Minibinder design against a bacterial DUF904 domain-containing protein

Target sequence: MFSASDRRNVEKASQTANLLVQDLQGLVKSDNPLLADIALEILQQAAQIEQRLNRIEAITREGENTA

Starting binder: MSEDEKKELINLLIQLLALLLKLAIALQKVAKSKNDSDTKIIKEIVKVMKNLKKHLLSIATSTADDIDDDDAKKEAIKIAKSIDKTLKEVEKEV

Here is the predicted structure of the unmutated complex.
Amino acid sequence: MFSASDRRNVEKASQTANLLVQDLQGLVKSDNPLLADIALEILQQAAQIEQRLNRIEAITREGENTA
Amino acid sequence: MSEDEKKELINLLIQLLALLLKLAIALQKVAKSKNDSDTKIIKEIVKVMKNLKKHLLSIATSTADDIDDDDAKKEAIKIAKSIDKTLKEVEKEV
Repeated sequence: MFSASDRRNVEKASQTANLLVQDLQGLVKSDNPLLADIALEILQQAAQIEQRLNRIEAITREGENTA
Repeated sequence: MSEDEKKELINLLIQLLALLLKLAIALQKVAKSKNDSDTKIIKEIVKVMKNLKKHLLSIATSTADDIDDDDAKKEAIKIAKSIDKTLKEVEKEV
């Protein structure tokens, strides 16, 4: 079992969450108030999840040890 | 990664999938309101959401398989199918 596989999965998860956050940031600026309001709500939740994924990614990188 | 960290990863991925479904439902409501000024941004967002759903599902099912968590795997697949269905309906409206 390779920790490299875990690291790759966490990296992809963090990148995917970041892309969602970026798209939501753009959508918050929508002229449609229903879409903008829902995008803002989802953005707040997605940003929290991204921060948790970034922490998991950092822990996975430290655990690999490249001395 | 510990098994507990993999469980946390799966839970976060399922939460992201649930947020995509919530957004897909919102896009469907906007598309049905016949506000044509949103058509271009809706089409672009649908493309992005399909790609994000694909990545999230792949990681969630792979991680669920690693810890033999069939319930989490089935939940991720169910949400992903709902996202696909809702996005197809959005595409029909725009």

All structures and outcomes below are computed predictions, and none was tested experimentally.

Trial 1. With Leu13→Glu and Gln15→Phe, predicted affinity fell sharply below the baseline, here the starting design. Phe15 settled against target Ile49, but Glu13 put a charge beside the methyl of target Ala13, a probable mismatch. Binder contacts with target Thr16, Leu20 and Leu27 were lost. Neither replacement was kept.

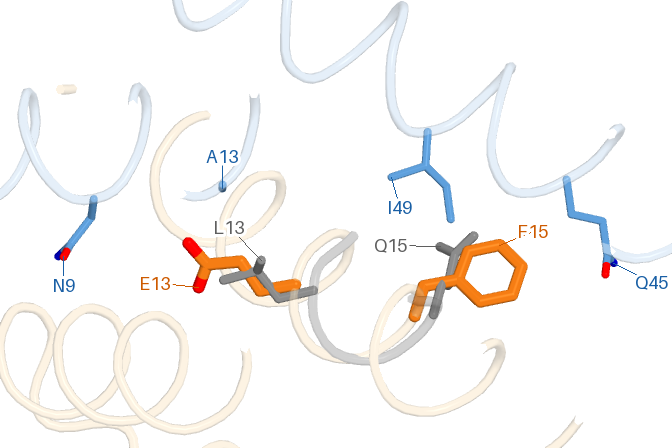
Leu13→Glu and Gln15→Phe near target Asn9, Ala13 and Ile49, with old side chains gray, new ones orange and target residues blue. Throughout, dashed lines are the polar contacts of just the one model drawn; some don't hold up in repeat predictions, and the text doesn't count them.

Trial 2. Combining Glu8→Asp, Leu9→Lys, Leu12→Asn and Val48→Thr was a large predicted loss for binding. The shorter Asp8 lost the salt bridge to target Arg52, and polar Asn12 gave up leucine's hydrophobic contacts with target Ile49 and Leu53. The binder docked differently, with Lys9 against target Phe2 and Thr48 hydrogen-bonded to target Asp23. The baseline stood.

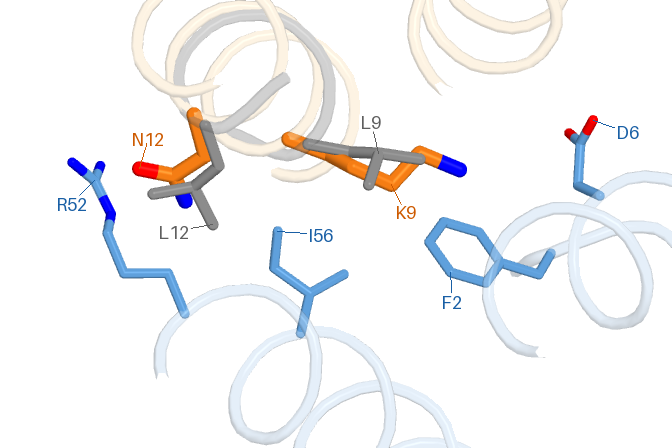
Leu12→Asn and Leu9→Lys near target Phe2, Arg52 and Ile56, with the old binder laid onto the new pose.

Trial 3. Once Met1→Val and Leu23→Tyr were introduced, binding was expected to decrease. Val1 left target Asp6 and Val10 for Phe2 and Thr60. Tyr23 reached more of the target than leucine had, hydrogen-bonding to Asp23, but binder Leu20, Arg-free position 22 and Leu52 each shed a contact, perhaps displaced by the ring. Both replacements were dropped.

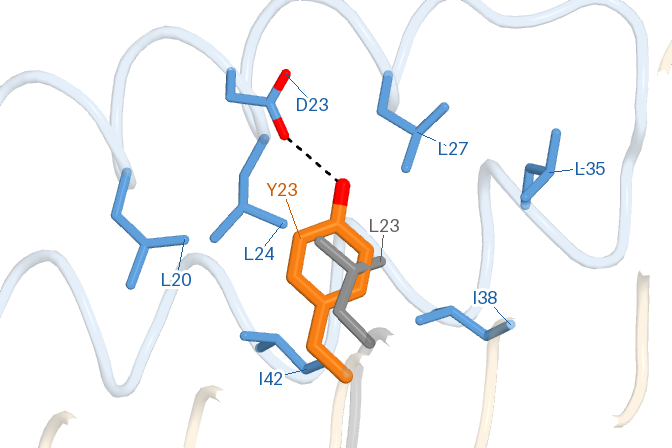
Leu23→Tyr among target Leu20, Asp23, Leu24, Leu27, Ile38 and Ile42.

Trial 4. Relative to the baseline, Leu12→Tyr with Val30→Ala weakened the modelled association. Tyr12 preserved leucine's contacts and hydrogen-bonded to target Arg52, but binder Glu8 lost its salt bridge to that arginine, possibly a poor exchange. Ala30 touched target Leu35 instead of Asn32 and Leu34. The pair was discarded.

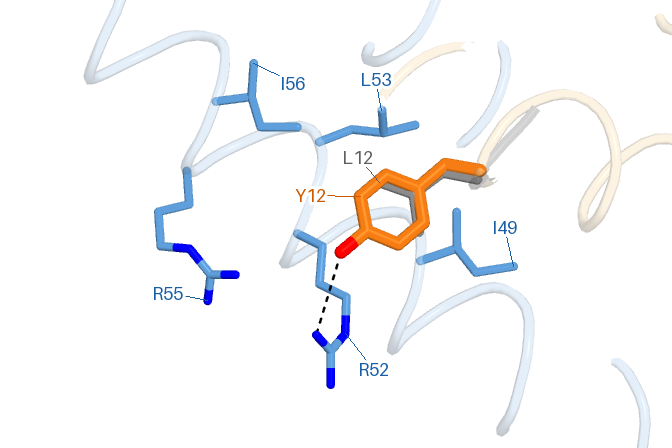
Leu12→Tyr beside target Ile49, Arg52, Leu53 and Ile56.

Trial 5. The Glu5→Gln, Leu20→Tyr, Val30→Ala and Val48→Ile variant looked like a step backward in the predictions. Gln5 and Ile48 stayed peripheral, and Tyr20 still met target Leu20. Ala30 again lost target Asn32 and Leu34, suggesting that alanine was too short there, although binder Lys6 also lost its salt bridge to target Asp6. The baseline was unchanged.

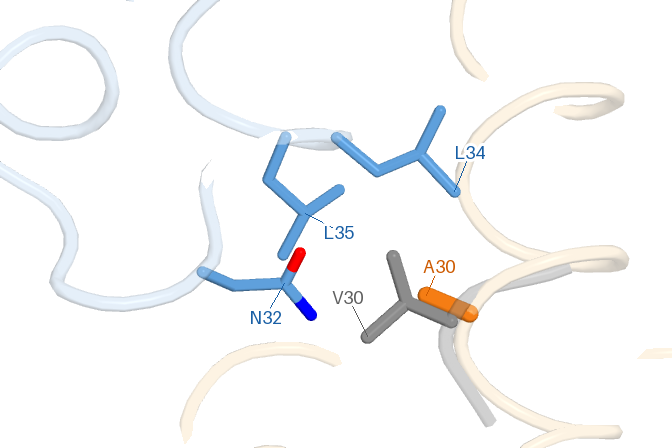
Val30→Ala near target Asn32, Leu34 and Leu35.

Trial 6. Leu9→Phe, Leu23→Lys, Leu52→Pro and Leu56→Tyr together counted as a major setback for predicted binding. Phe9 gained contacts around target Val10, Lys23 traded target Ile42 for a salt bridge to Asp23, and Tyr56 stayed on target Thr16. Pro52 lost leucine's hold on target Thr16, Leu19 and Leu20 and may have distorted the binder's second helix. None was retained.

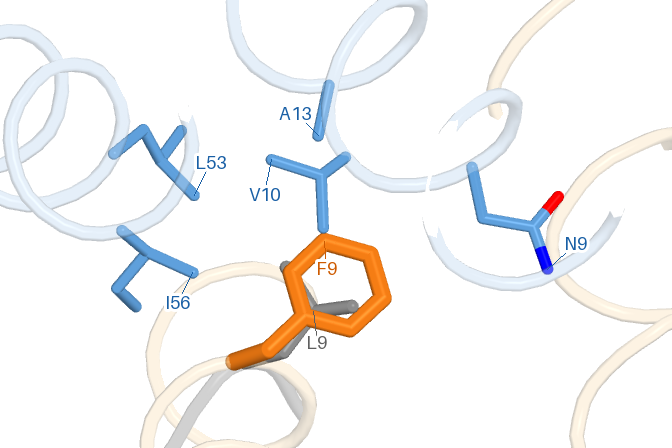
Leu9→Phe near target Asn9, Val10, Ala13 and Leu53.

Trial 7. With Lys22→Arg and Leu27→Phe, predicted affinity stayed about where it was. Arginine reproduced lysine's salt bridge to target Glu41 and its contact with Ile42. Phe27 reached target Leu27 and Leu35 without evident benefit, so the baseline remained.

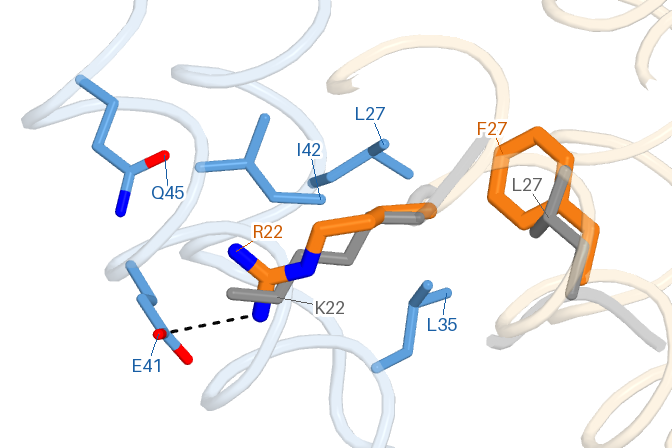
Lys22→Arg and Leu27→Phe near target Leu27, Leu35, Glu41 and Ile42.

Trial 8. The set Glu5→Asn, Leu16→Phe, Lys22→Ile and Ser62→Tyr was a heavy loss for computed binding. Asn5 stayed marginal, while Phe16 and Tyr62 reached target Leu53 and Asp6, respectively. Uncharged Ile22 forfeited the bridge to target Glu41. The binder shifted, perhaps to accommodate the rings, and the set was rejected.

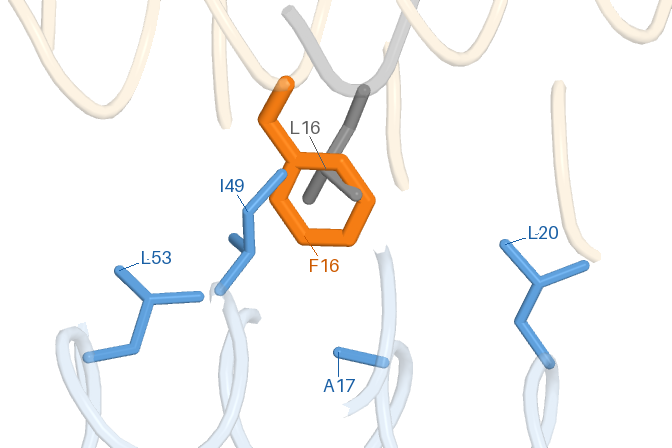
Leu16→Phe among target Ala17, Leu20, Ile49 and Leu53.

Trial 9. After Met1→Phe, Leu9→Ile, Ile41→Val and Leu56→Phe, binding was expected to decline. Phe1 and Ile9 both met target Val10 and Ile56, but the shorter Val41 no longer reached target Leu27. Phe56 spread from target Thr16 onto Ala17 and Leu20, apparently displacing binder Leu16, Leu20 and Leu52 from those residues. The starting design remained the baseline.

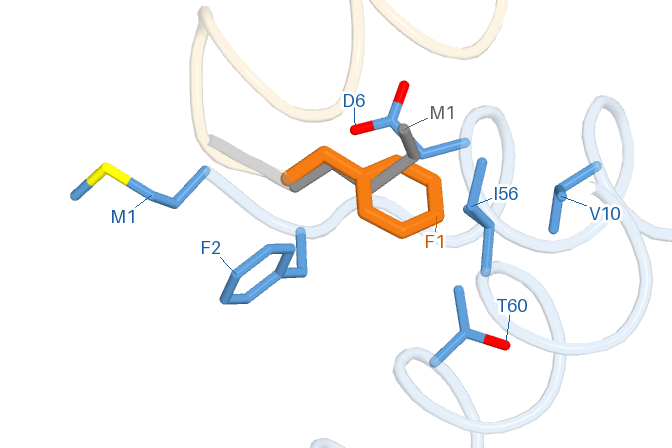
Met1→Phe near target Asp6, Val10, Ile56 and Thr60.

Trial 10. Relative to the baseline, Ser2→Val, Glu5→Thr, Lys22→Arg and Leu52→Tyr strengthened the predicted association. Val2 and Thr5 replaced largely idle residues and covered target Phe2, also touching target Met1 and Ile56, respectively. Arg22 kept the bridge to target Glu41 and hydrogen-bonded to Gln45. Tyr52 preserved leucine's contacts while hydrogen-bonding to target Asp23 and the nearby backbone, as suits a ring with a polar tip. Binder Met1 lost target Asp6 and Val10. No replacement could be credited alone, and all four entered the new baseline.

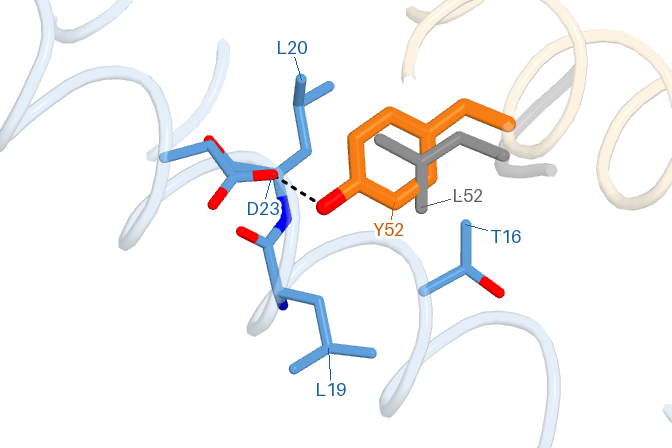
Leu52→Tyr beside target Thr16, Leu19, Leu20 and Asp23.

Trial 11. The Leu16→Tyr and Ile59→Asn variant looked like a long step backward for modelled binding. Tyr16 made broader contacts, including a hydrogen bond to the backbone of target Ala46, but, like phenylalanine earlier, may have been too bulky. Asn59 bonded to the backbone of target Asn9 while surrendering Lys12 and Ala13. Neither was carried forward.

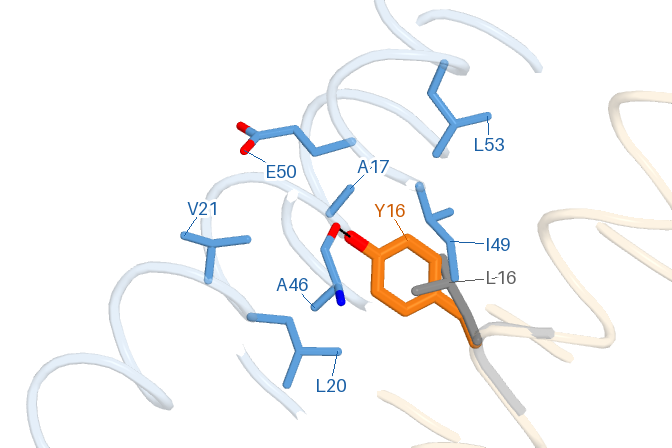
Leu16→Tyr among target Ala17, Leu20, Ala46, Ile49 and Leu53.

Trial 12. Leu12→Asn, Leu13→Trp, Ala26→Met and Asp38→Tyr amounted to a severe predicted loss. The binder could not be placed reliably, leaving the new contacts unknown. Plausible costs were losing Leu12's hydrophobic cover of target Ile49 and Leu53, crowding target Ile38 at position 26, and breaking Asp38's hydrogen bond to target Asn32. The baseline held.

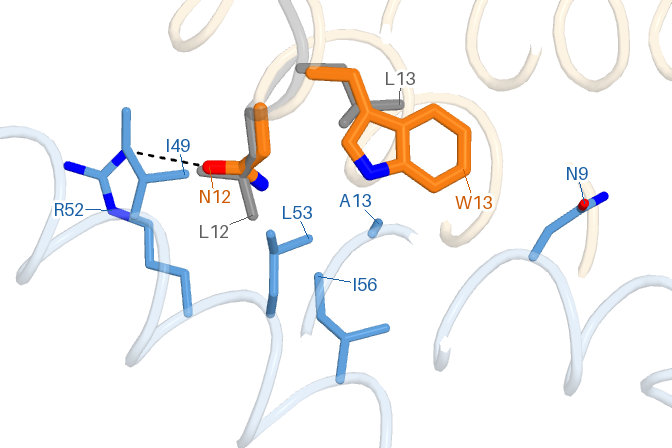
Leu12→Asn and Leu13→Trp near target Ala13, Ile49, Arg52 and Leu53.

Trial 13. With Leu19→Ile, Leu20→Val, Val30→Leu and Tyr52→Met, predicted affinity dropped steeply. Ile19 kept its target neighbours and added Ile49, but Val20 fell short of target Leu20, and Leu30 retained only target Leu35. Met52 lost target Thr16 and, lacking a hydroxyl, tyrosine's hydrogen bonds. All were discarded.

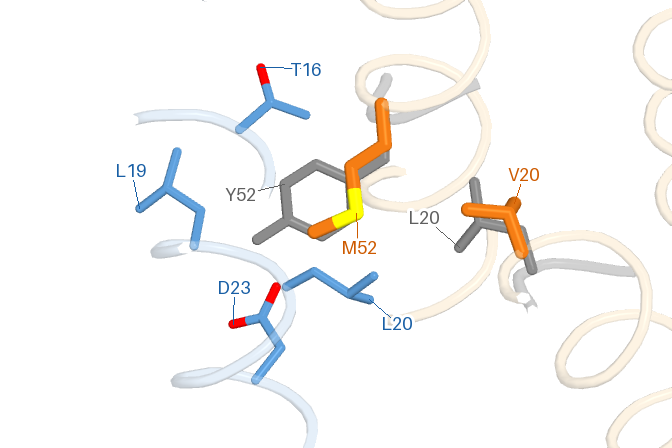
Tyr52→Met and Leu20→Val near target Thr16, Leu19, Leu20 and Asp23.

Trial 14. Together, Leu20→Arg, Leu23→Arg, Ile45→Thr and His55→Met were a large loss for computed binding, and no trustworthy arrangement emerged. The leucines had faced target Leu20 and Ile42, so burying charges there was probably costly. Ile45 had met target Leu27, whereas His55 had only grazed target Thr16. The baseline stayed.

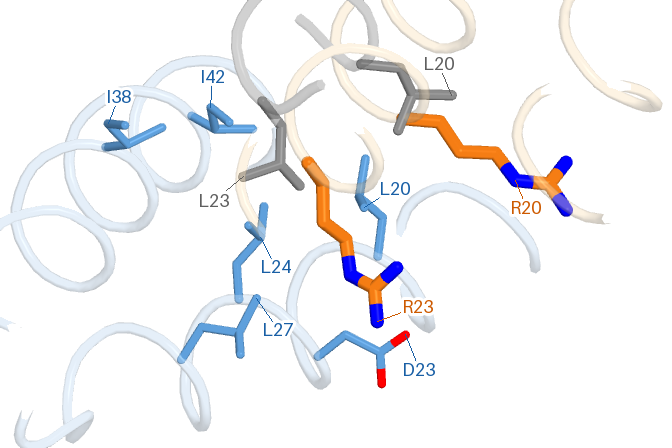
Leu23→Arg and Leu20→Arg near target Leu20, Leu27, Ile38 and Ile42.

Trial 15. Once Ile45→Asn and Ile59→Val were made, binding was expected to increase. Asn45 still touched target Leu27, and Val59 kept target Asn9 and Lys12 but released Ala13. These contacts did not explain the gain, though the helices may have seated better: binder Leu23 and Ile41 regained target Leu27, and Arg22 reached target Ile42. Both replacements joined the baseline.

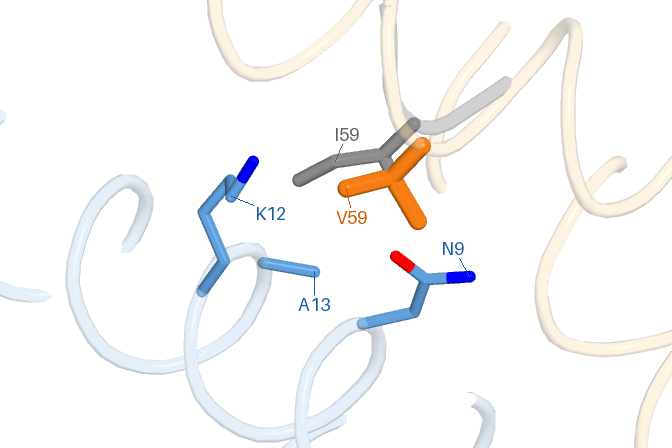
Ile59→Val beside target Asn9, Lys12 and Ala13.

Trial 16. Relative to the baseline, Val2→Ile, Leu9→Met, Leu13→Phe and Ile41→Val left the predicted association essentially unaltered. Ile2 matched valine's contacts, Met9 met target Ile56, and Phe13 rested on target Ala13 and Leu53. Val41 loosened from target Leu27, and binder Thr5 lost target Ile56. Gains and losses may have cancelled, and none of the replacements was adopted.

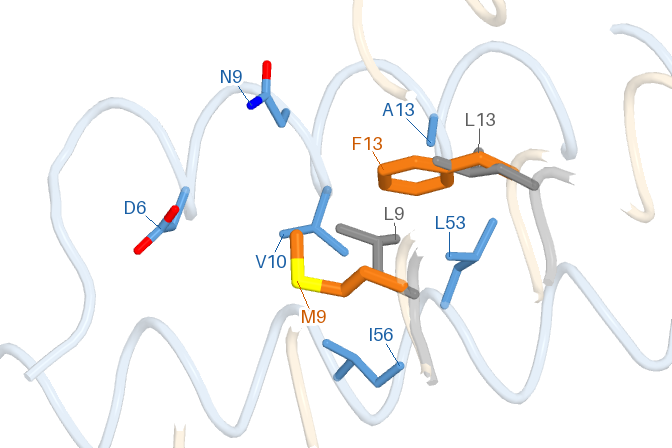
Leu9→Met and Leu13→Phe near target Ala13, Leu53 and Ile56.

The best design came from trial 15 and carried Ser2→Val, Glu5→Thr, Lys22→Arg, Ile45→Asn, Leu52→Tyr and Ile59→Val. It was predicted to bind far better than the start, with a confidently modelled interface.

Final binder: MVEDTKKELINLLIQLLALLLRLAIALQKVAKSKNDSDTKIIKENVKVMKNYKKHLLSVATSTADDIDDDDAKKEAIKIAKSIDKTLKEVEKEV

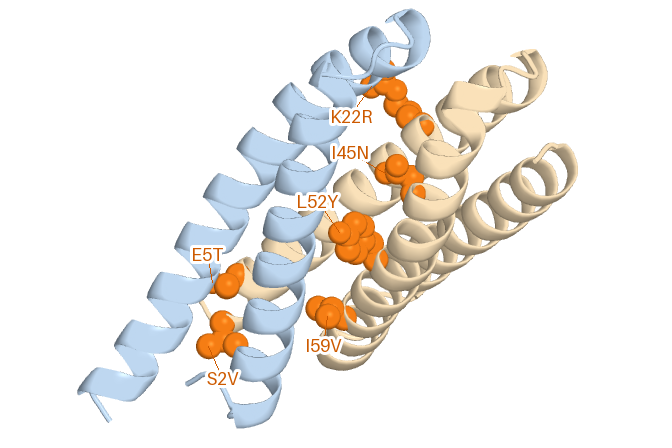
The final complex, with the target pale blue, the binder pale orange and side chains differing from the start as orange spheres.

Because replacements came in groups, preferences at single positions remain inferences. The predictions favor leucines at binder positions 12, 16, 19, 20 and 23, covering the hydrophobic face formed by target Leu20, Leu27, Ile42, Ile49 and Leu53. Around these, they favor modest side chains: Val2 and Thr5 at target Phe2, Val30 at target Leu34, and Val59 at target Asn9 and Lys12. Polar groups fit best with a partner: binder Lys6 with target Asp6, Glu8 with target Arg52, arginine or lysine at 22 with target Glu41, Asp38 with target Asn32, and the Tyr52 hydroxyl with target Asp23. Position 45 tolerated asparagine. The predictions argue against charged or small polar residues in the leucine row, proline within a helix, and aromatic rings at 12, 16, 20, 23 or 56, even where they add contacts.